# Reading the interface between a minibinder and regX3

The starting design is a 69-residue minibinder that lays its first helix against the sensory transduction protein regX3, with its second helix reaching a neighbouring target loop. All structures and effects on binding described here come from computation, not experiment.

Target sequence: MKSLPSGGIVLVEDDRDVRDALVTLLEKLGYEALAFGSAEFALRHAVFDDASCMVVDIHLPGMTGTEMVRQLRASRCLCPVVFITAHDDEHYRTESAELNAELLRKPFAASVLKNALHRALAARKDEP

Starting binder sequence: SPPLDDDAVLHLANFLESLRRAQRAGGGDLEEVRREFLARAEDAIGSPEQRQLVAEIQRQRVEEAEAAQ

A model of the two together, with the target as the first chain:
């Protein structure tokens, strides 16, 4: 299992073009990114305890992004999460709020992701 | 034309994802996907030149997708 360097981002997004664009953006923002095309593969291969934050698409085939994070929380992983979604309706907003995660509606500017990551990382540093 | 900047690349990637999803649904309104992304381009892409390039690509891709129906 490949560990992520300190300060790295785990990205989960099934669309290759969106995934590649997000990796490029994250790297230009100064993060190391470890990207996965499915929640199941991420759960098997990522070391979430070493990640500073996750960026997770809600709408993954198979296990959804919110199901993946619920599983991680049940295993006591507290890594901050930023969700991304094509559909920003009420139940996705409720679900992300229950997981203490910001939800970004696609499409969003690079600055919107940058600011969401900064907020998520700041919240991590303030936890007891 | 200049290469697409990062905002334009991400915007186009998200558009193509939405277009593919609408095509798979079989009854999706491909022109609605184009209109939605056009409406959001000003907030997502700062450069007017980049917005125009993306819009031209989006029009072409919707035309191709509709022709394939």
């Amino acid at each position: 299992m490949k560990s992520l360097p300190s300060g790295g981002i785990v990205l989960v997004e099934d669309d290759r073009d969106v995934r590649d664009a997000l990796v490029t953006l994250l790297e230009k923002l100064g993060y190391e990114a470890l990207a996965f095309g499915s929640a199941e593969f991420a759960l098997r291969h990522a070391v979430f305890d070493d990640a500073s934050c996750m960026v997770v698409d809600i709408h993954l085939p198979g296990m959804t992004g919110t199901e993946m994070v619920r599983q991680l929380r049940a295993s006591r992983c507290l890594c901050p999460v930023v969700f991304i979604t094509a559909h920003d309706d009420e139940h996705y907003r409720t679900e992300s709020a229950e997981l203490n995660a910001e939800l970004l509606r696609k499409p969003f500017a690079a600055s919107v992701l940058k600011n969401a990551l900064h907020r998520a990382l700041a919240a991590r540093k303030d936890e007891p | 034309s200049p290469p697409l900047d990062d905002d334009a690349v991400l915007h186009l990637a998200n558009f193509l994802e939405s277009l593919r999803r609408a095509q798979r649904a079989g009854g999706g309104d491909l022109e609605e996907v184009r209109r939605e992304f056009l409406a959001r381009a000003e907030d997502a892409i700062g450069s007017p030149e980049q917005r125009q390039l993306v819009a031209e690509i989006q029009r072409q891709r919707v035309e191709e997708a509709e022709a394939a129906q």

On binder helix 1, L10 rests on target A21, L22 and F108, A13 on target D17 and V18, and N14 on target K106 and P107. Binder E17 forms a salt bridge with target K106, close to the target's acidic E13, D14, D15 and D57, while binder R20 pairs with target D15 and D17. From helix 2, binder F37 and R40 lie against target P107.

Each trial makes one or more substitutions in the parent, the best design so far, and is compared with it.

## Where helix 1 meets the target helix

If A13->I is made, is the binder predicted to be stronger or weaker? Much weaker. The binder's alanine sits against target D17 and V18, whereas the isoleucine variant finds no reliable pose. The helices probably lie too close here for a bulkier side chain.

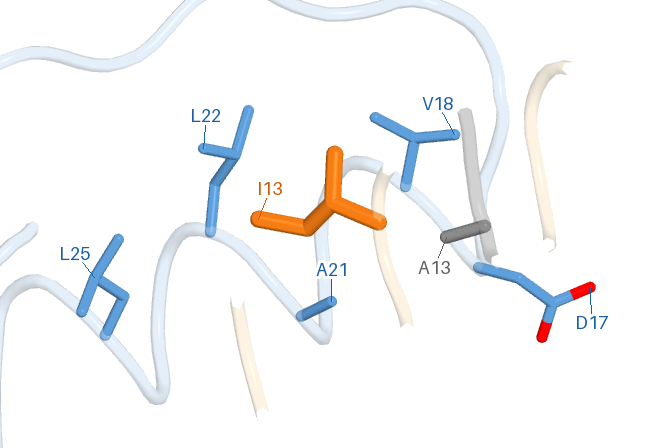
Binder A13->I beside target D17, V18, A21, L22 and L25, with the old side chain gray, the new one orange and target residues blue. Throughout, dashed lines are the polar contacts of just the one model drawn; the text follows the consensus of the predictions, so the two can differ.

What is the expected affinity change for L10->F with D43->L? A large decrease. Binder F10 keeps leucine's partners and adds target L25, K106 and P107, but the pose shifts, and binder R20 loses its salt bridge to target D17. Binder position 43 only grazes target A109 either way. The ring may displace the helix, though this trial cannot separate the substitutions.

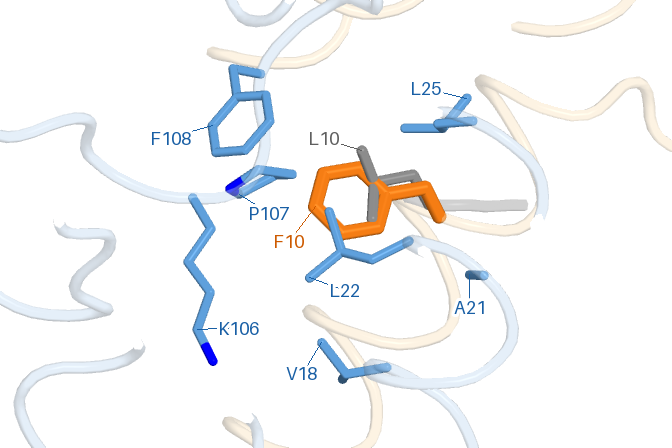
Binder L10->F among target V18, A21, L22, L25, K106, P107 and F108.

Is complex formation predicted to be favoured or disfavoured by L10->N? Strongly disfavoured. The binder's leucine nestles among target A21, L22 and F108, and with asparagine no convincing complex emerges. These nonpolar side chains offer an amide no hydrogen bonds, which likely explains the loss.

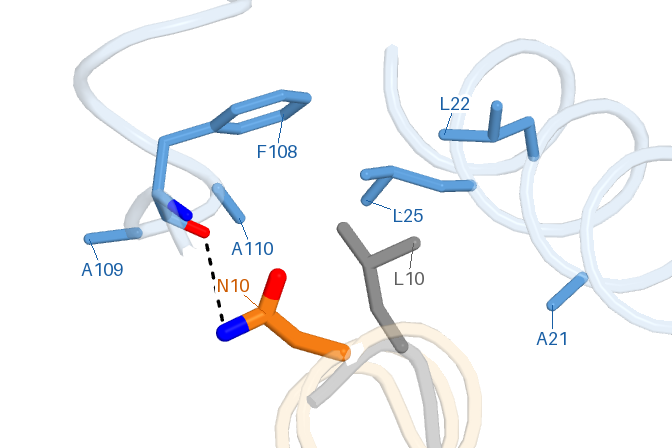
Binder L10->N with target A21, L22, L25, F108, A109 and A110.

## The acidic patch and target K106

How do D7->S and E17->T together alter predicted recognition of the target? It worsens greatly, and the binder has no dependable placement. In the parent, D7 hydrogen-bonds to the backbone of target A110, and E17 reaches target K106 while lying against target D15 and V18. Both replacements are shorter and uncharged, and either could be responsible.

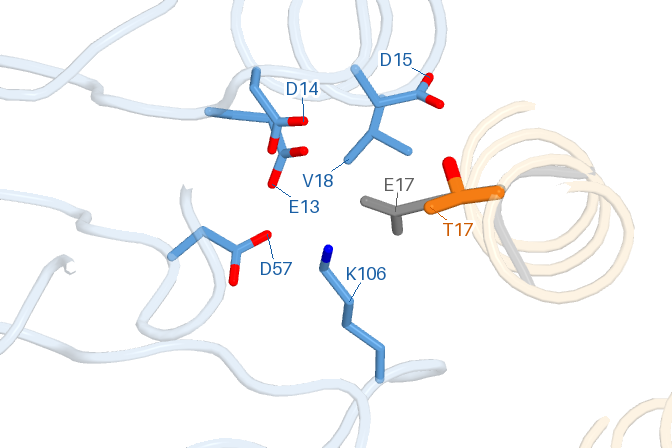
Binder E17->T, overlaid on the parent's pose, with target E13, D14, D15, V18, D57 and K106.

Is binding predicted to be lost with E17->L and R40->K? Yes, it declines steeply, leaving no trustworthy pose. Leucine cannot reproduce binder E17's salt bridge and would bring a nonpolar group among charges. Lysine may also miss the hydrogen bond from binder R40 to the backbone of target K106, so the cause is unresolved.

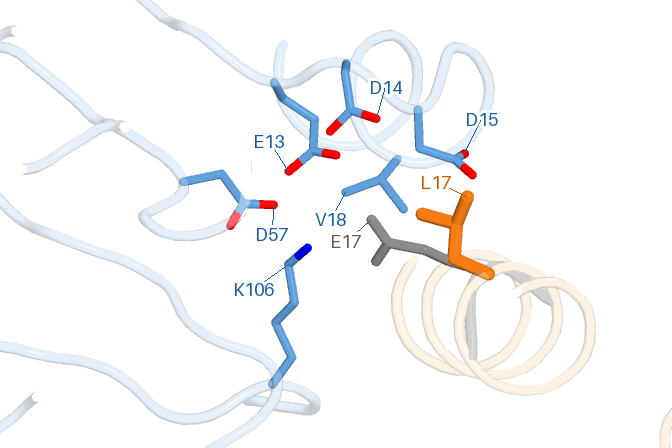
Binder E17->L, superimposed on the parent's pose, near target E13, D14, D15, V18, D57 and K106.

Where does E17->R land relative to the parent in predicted binding? Far below it, with no settled pose. A positive charge looks attractive beside so many target acids, but the binder's glutamate pairs with target K106. Arginine would plausibly repel that lysine and crowd the site.

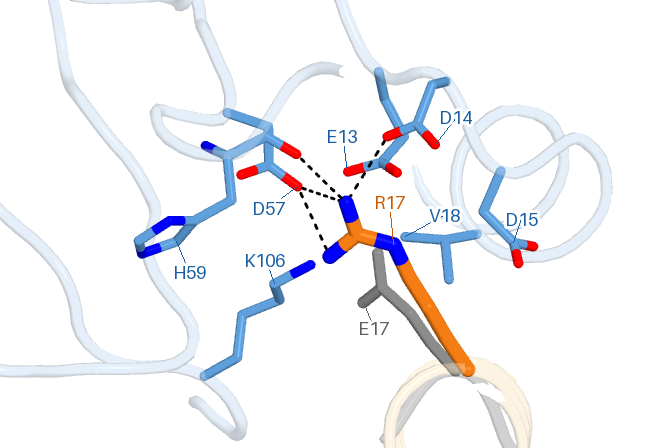
Binder E17->R with target E13, D14, D15, V18, D57, H59 and K106.

Would you expect a stronger or weaker binder from R20->Q with E36->P? Weaker. Binder Q20 merely brushes target D15, giving up arginine's salt bridges to target D15 and D17. Binder P36 loses the salt bridge to target R105 and may disturb helix 2. Binder L10 also slips off target F108, and neither substitution can be singled out.

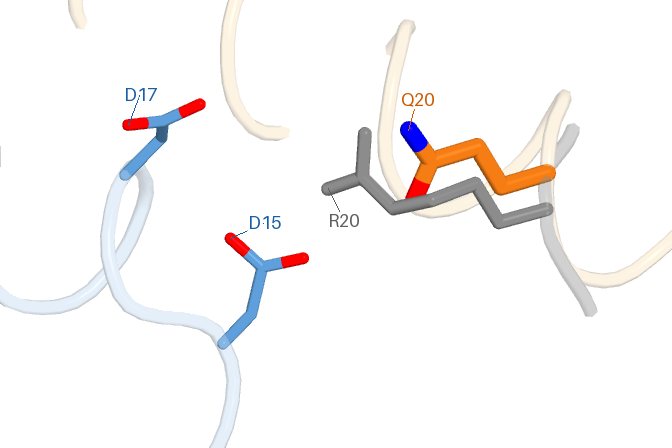
Binder R20->Q opposite target D15 and D17.

What affinity change is expected from E17->D? A large decrease. The binder's aspartate keeps the salt bridge to target K106 but no longer rests on target V18. Binder L10 loses target F108, and binder N14 loses target P107. Charge alone seems insufficient: the shorter side chain may reach the lysine only at the expense of packing nearby.

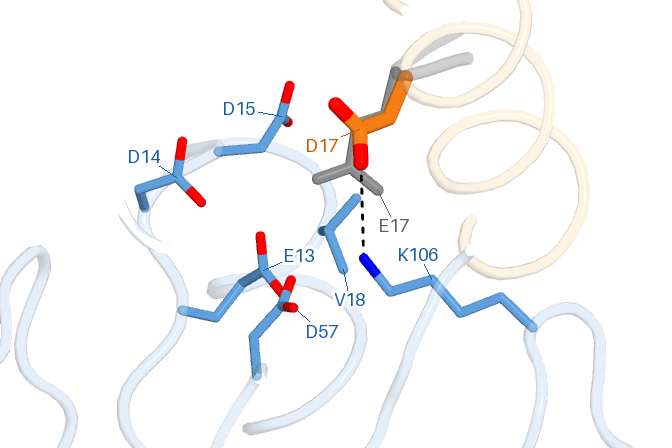
Binder E17->D amid target E13, D14, D15, V18, D57 and K106.

Do E17->K and D43->F favour or disfavour the modelled complex? They strongly disfavour it, and no credible pose remains. Binder D43 only skims target A109 in the parent, while binder K17 would put a positive charge by target K106. This resembles the arginine result, although the phenylalanine may contribute.

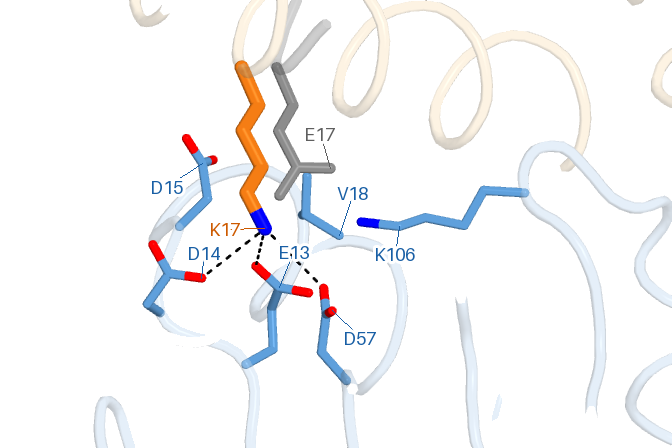
Binder E17->K alongside target E13, D14, D15, V18, D57 and K106.

## The target loop around P107

How do S18->E and A44->Y alter predicted recognition? It improves. Binder A44 hardly reaches target F108 and A109, whereas Y44 packs against both and against target P107. Binder S18 has no lasting contact, and E18 just grazes target A86. Elsewhere, binder D6 gains target L25, and binder V9 gains target A21. Covering the nonpolar loop is a plausible explanation, but neither substitution is tested alone. Both carry forward into the new parent.

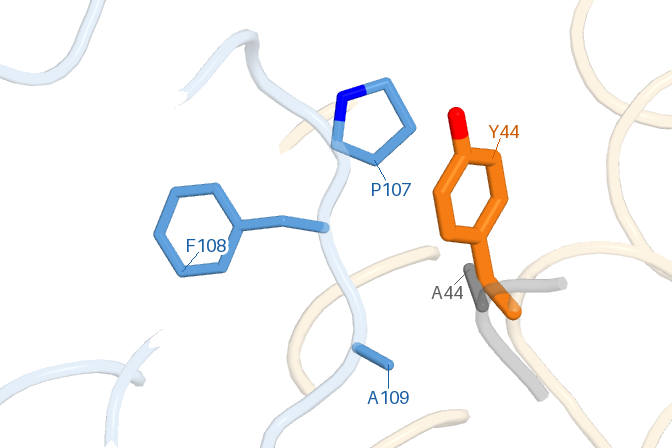
Binder A44->Y against target P107, F108 and A109.

Is predicted binding lost with N14->F? No, it is gained. Binder F14 keeps asparagine's contacts with target K106 and P107 and adds target V18 and F108, though binder D7 stops packing against target A109. The ring appears to bridge nonpolar surfaces on the target's helix and loop. This variant becomes the parent.

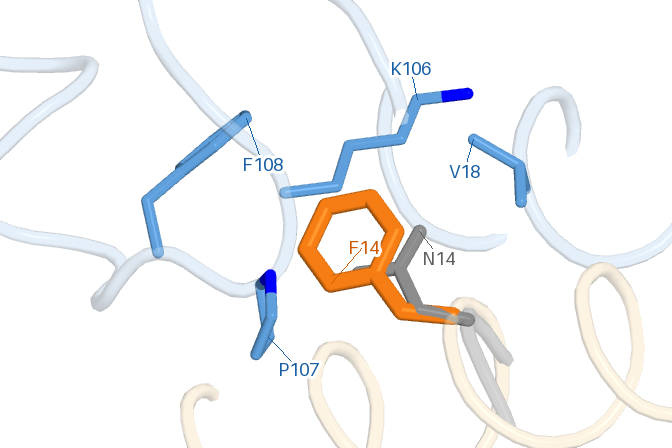
Binder N14->F between target V18, K106, P107 and F108.

Where is the variant with V33->R and F37->R predicted to land? Below the parent. Binder position 33 makes no persistent target contact as either residue. Binder F37 lies against target P107, which R37 scarcely touches. Losing an aromatic ring against proline is a reasonable explanation, though an effect of R33 cannot be excluded.

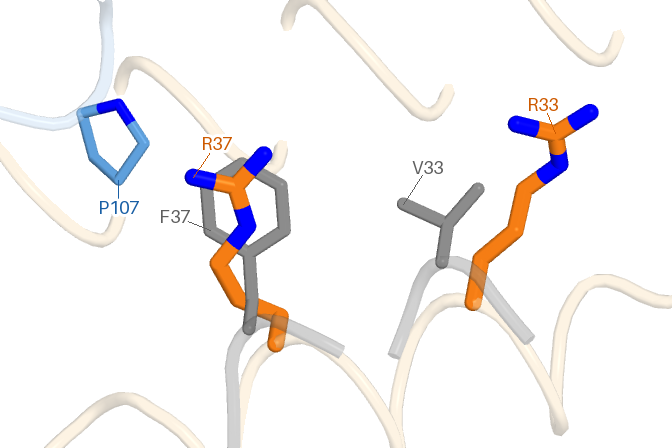
Binder F37->R and V33->R, shown with target P107.

## Along the face of helix 1

If A13->L is made, is the binder expected to be stronger or weaker? Weaker. Alanine's close fit against target D17 and V18 gives way to glancing contacts with these and target A21. Binder L10 loses target L22, and binder L16 loses target D17. A new hydrogen bond from binder E18 to target H87 and a salt bridge from binder R21 to target D14 do not compensate. As with isoleucine, extra bulk probably wedges the helices apart.

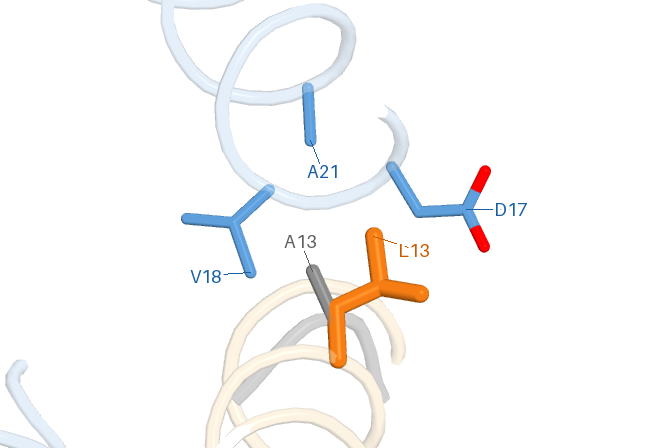
Binder A13->L facing target D17, V18 and A21.

What is the expected affinity change for L10->M with F14->I? A large decrease. Binder M10 keeps target L22 and adds target A21 and L25, but loses target F108. Binder I14 retains target K106 and P107 while losing target V18 and F108. Both residues remain hydrophobic, so shape probably matters, though their separate effects are unknown.

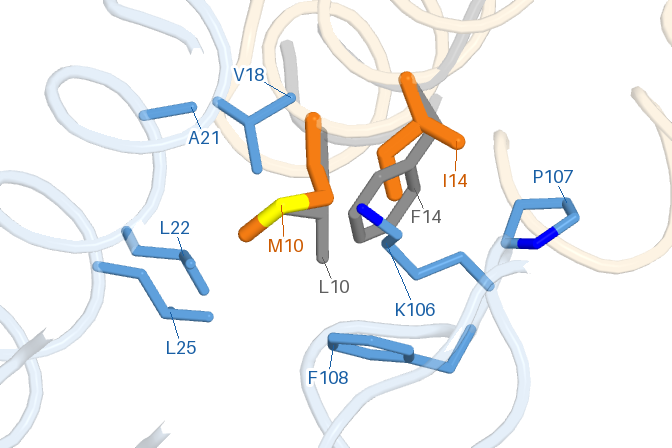
Binder L10->M and F14->I with target V18, A21, L22, L25, K106, P107 and F108.

Is complex formation predicted to be favoured by L10->F alone? No, it is strongly disfavoured. Binder L10 sits between target L22 and F108, whereas F10 touches target A21, L22, L25 and A110 and leaves F108. In this parent the ring suffices for the loss, suggesting that it fits poorly despite touching more of the target.

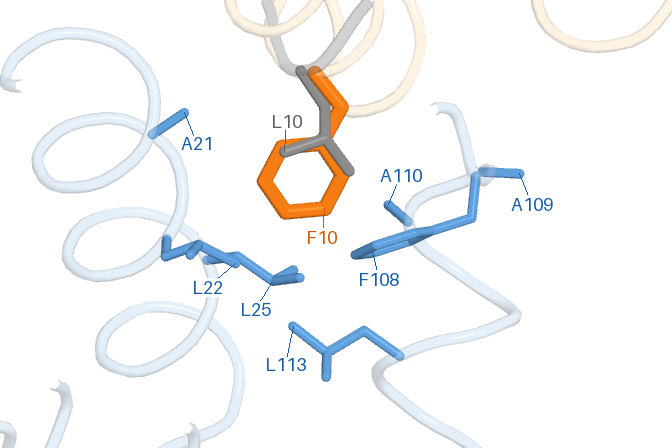
Binder L10->F near target A21, L22, L25, F108, A109, A110 and L113.

How do E17->Q and R20->K alter predicted recognition? It is essentially unchanged, and the parent is kept. Binder Q17 still rests on target D15 and V18, and trades the salt bridge for hydrogen bonds to target E13 and K106. Binder K20 preserves the salt bridges to target D15 and D17. Glutamine keeps glutamate's reach without its repulsion from nearby acids, which may offset the lost charge pairing.

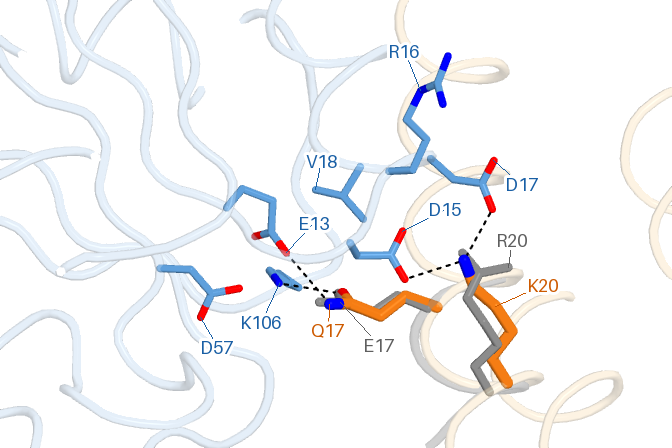
Binder E17->Q and R20->K with target E13, D15, R16, D17, V18, D57 and K106.

Is predicted binding lost with F14->N and Y44->L? No, it is roughly preserved, and the parent stays. Binder N14 gives up target V18 and F108. Binder L44 still covers target P107, F108 and A109, without tyrosine's hydrogen bond to the P107 backbone. Since F14 helped earlier, leucine may be compensating for its removal, but the contacts do not show how.

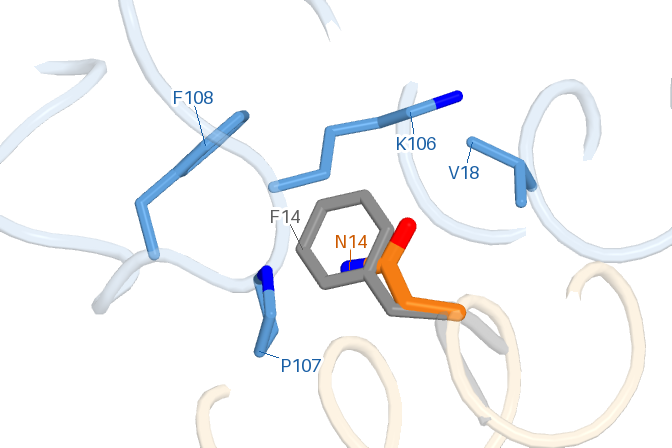
Binder F14->N beside target V18, K106, P107 and F108.

Where does L10->Y with R21->E land in predicted binding? Far below the parent. Binder Y10 packs against target A21, L25, F108 and A109 and hydrogen-bonds to the F108 backbone, but loses target L22. Binder Y44 loses its own backbone hydrogen bond, and E21 lacks arginine's faint contact with target A86. A poorly fitting ring would agree with the phenylalanine trials, although the charge reversal may also matter.

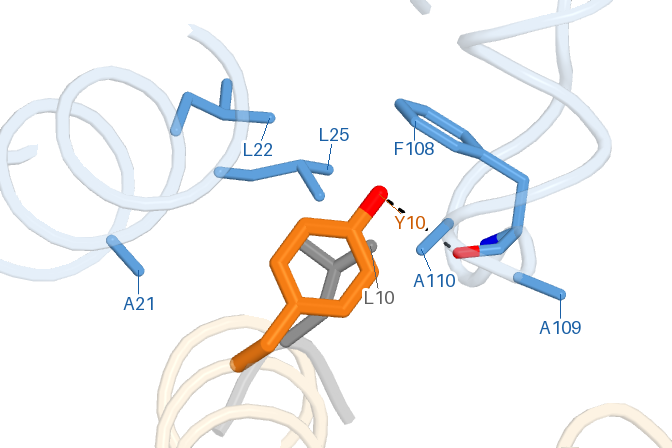
Binder L10->Y with target A21, L22, L25, F108, A109 and A110.

## What this target wants from a binder

The best design overall carries N14->F, S18->E and A44->Y. It is predicted to bind far better than the starting design, and its interface is modelled with confidence.

Final binder sequence: SPPLDDDAVLHLAFFLEELRRAQRAGGGDLEEVRREFLARAEDYIGSPEQRQLVAEIQRQRVEEAEAAQ

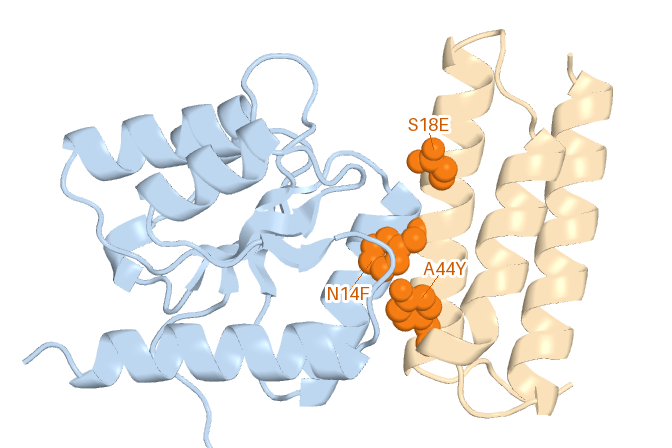
The whole final complex, with the target pale blue, the binder pale orange and side chains that differ from the start as orange spheres.

The predictions favour a closely fitted helix 1, with leucine at binder position 10 against target L22 and F108, and a small alanine at 13 against target D17 and V18. Phenylalanine at binder position 14 links target V18 to the loop from K106 to F108. On helix 2, they favour keeping F37 against target P107 and placing a sizeable hydrophobic residue, tyrosine or leucine, at 44.

At the charged end, they favour glutamate at binder position 17 to reach target K106, and arginine at 20 for target D15 and D17. Glutamine and lysine, respectively, do about as well when introduced together.

They argue against rings or a small polar residue at binder position 10, added bulk at 13, and short or positive side chains at 17. Touching more of the target is not enough when the fit elsewhere suffers.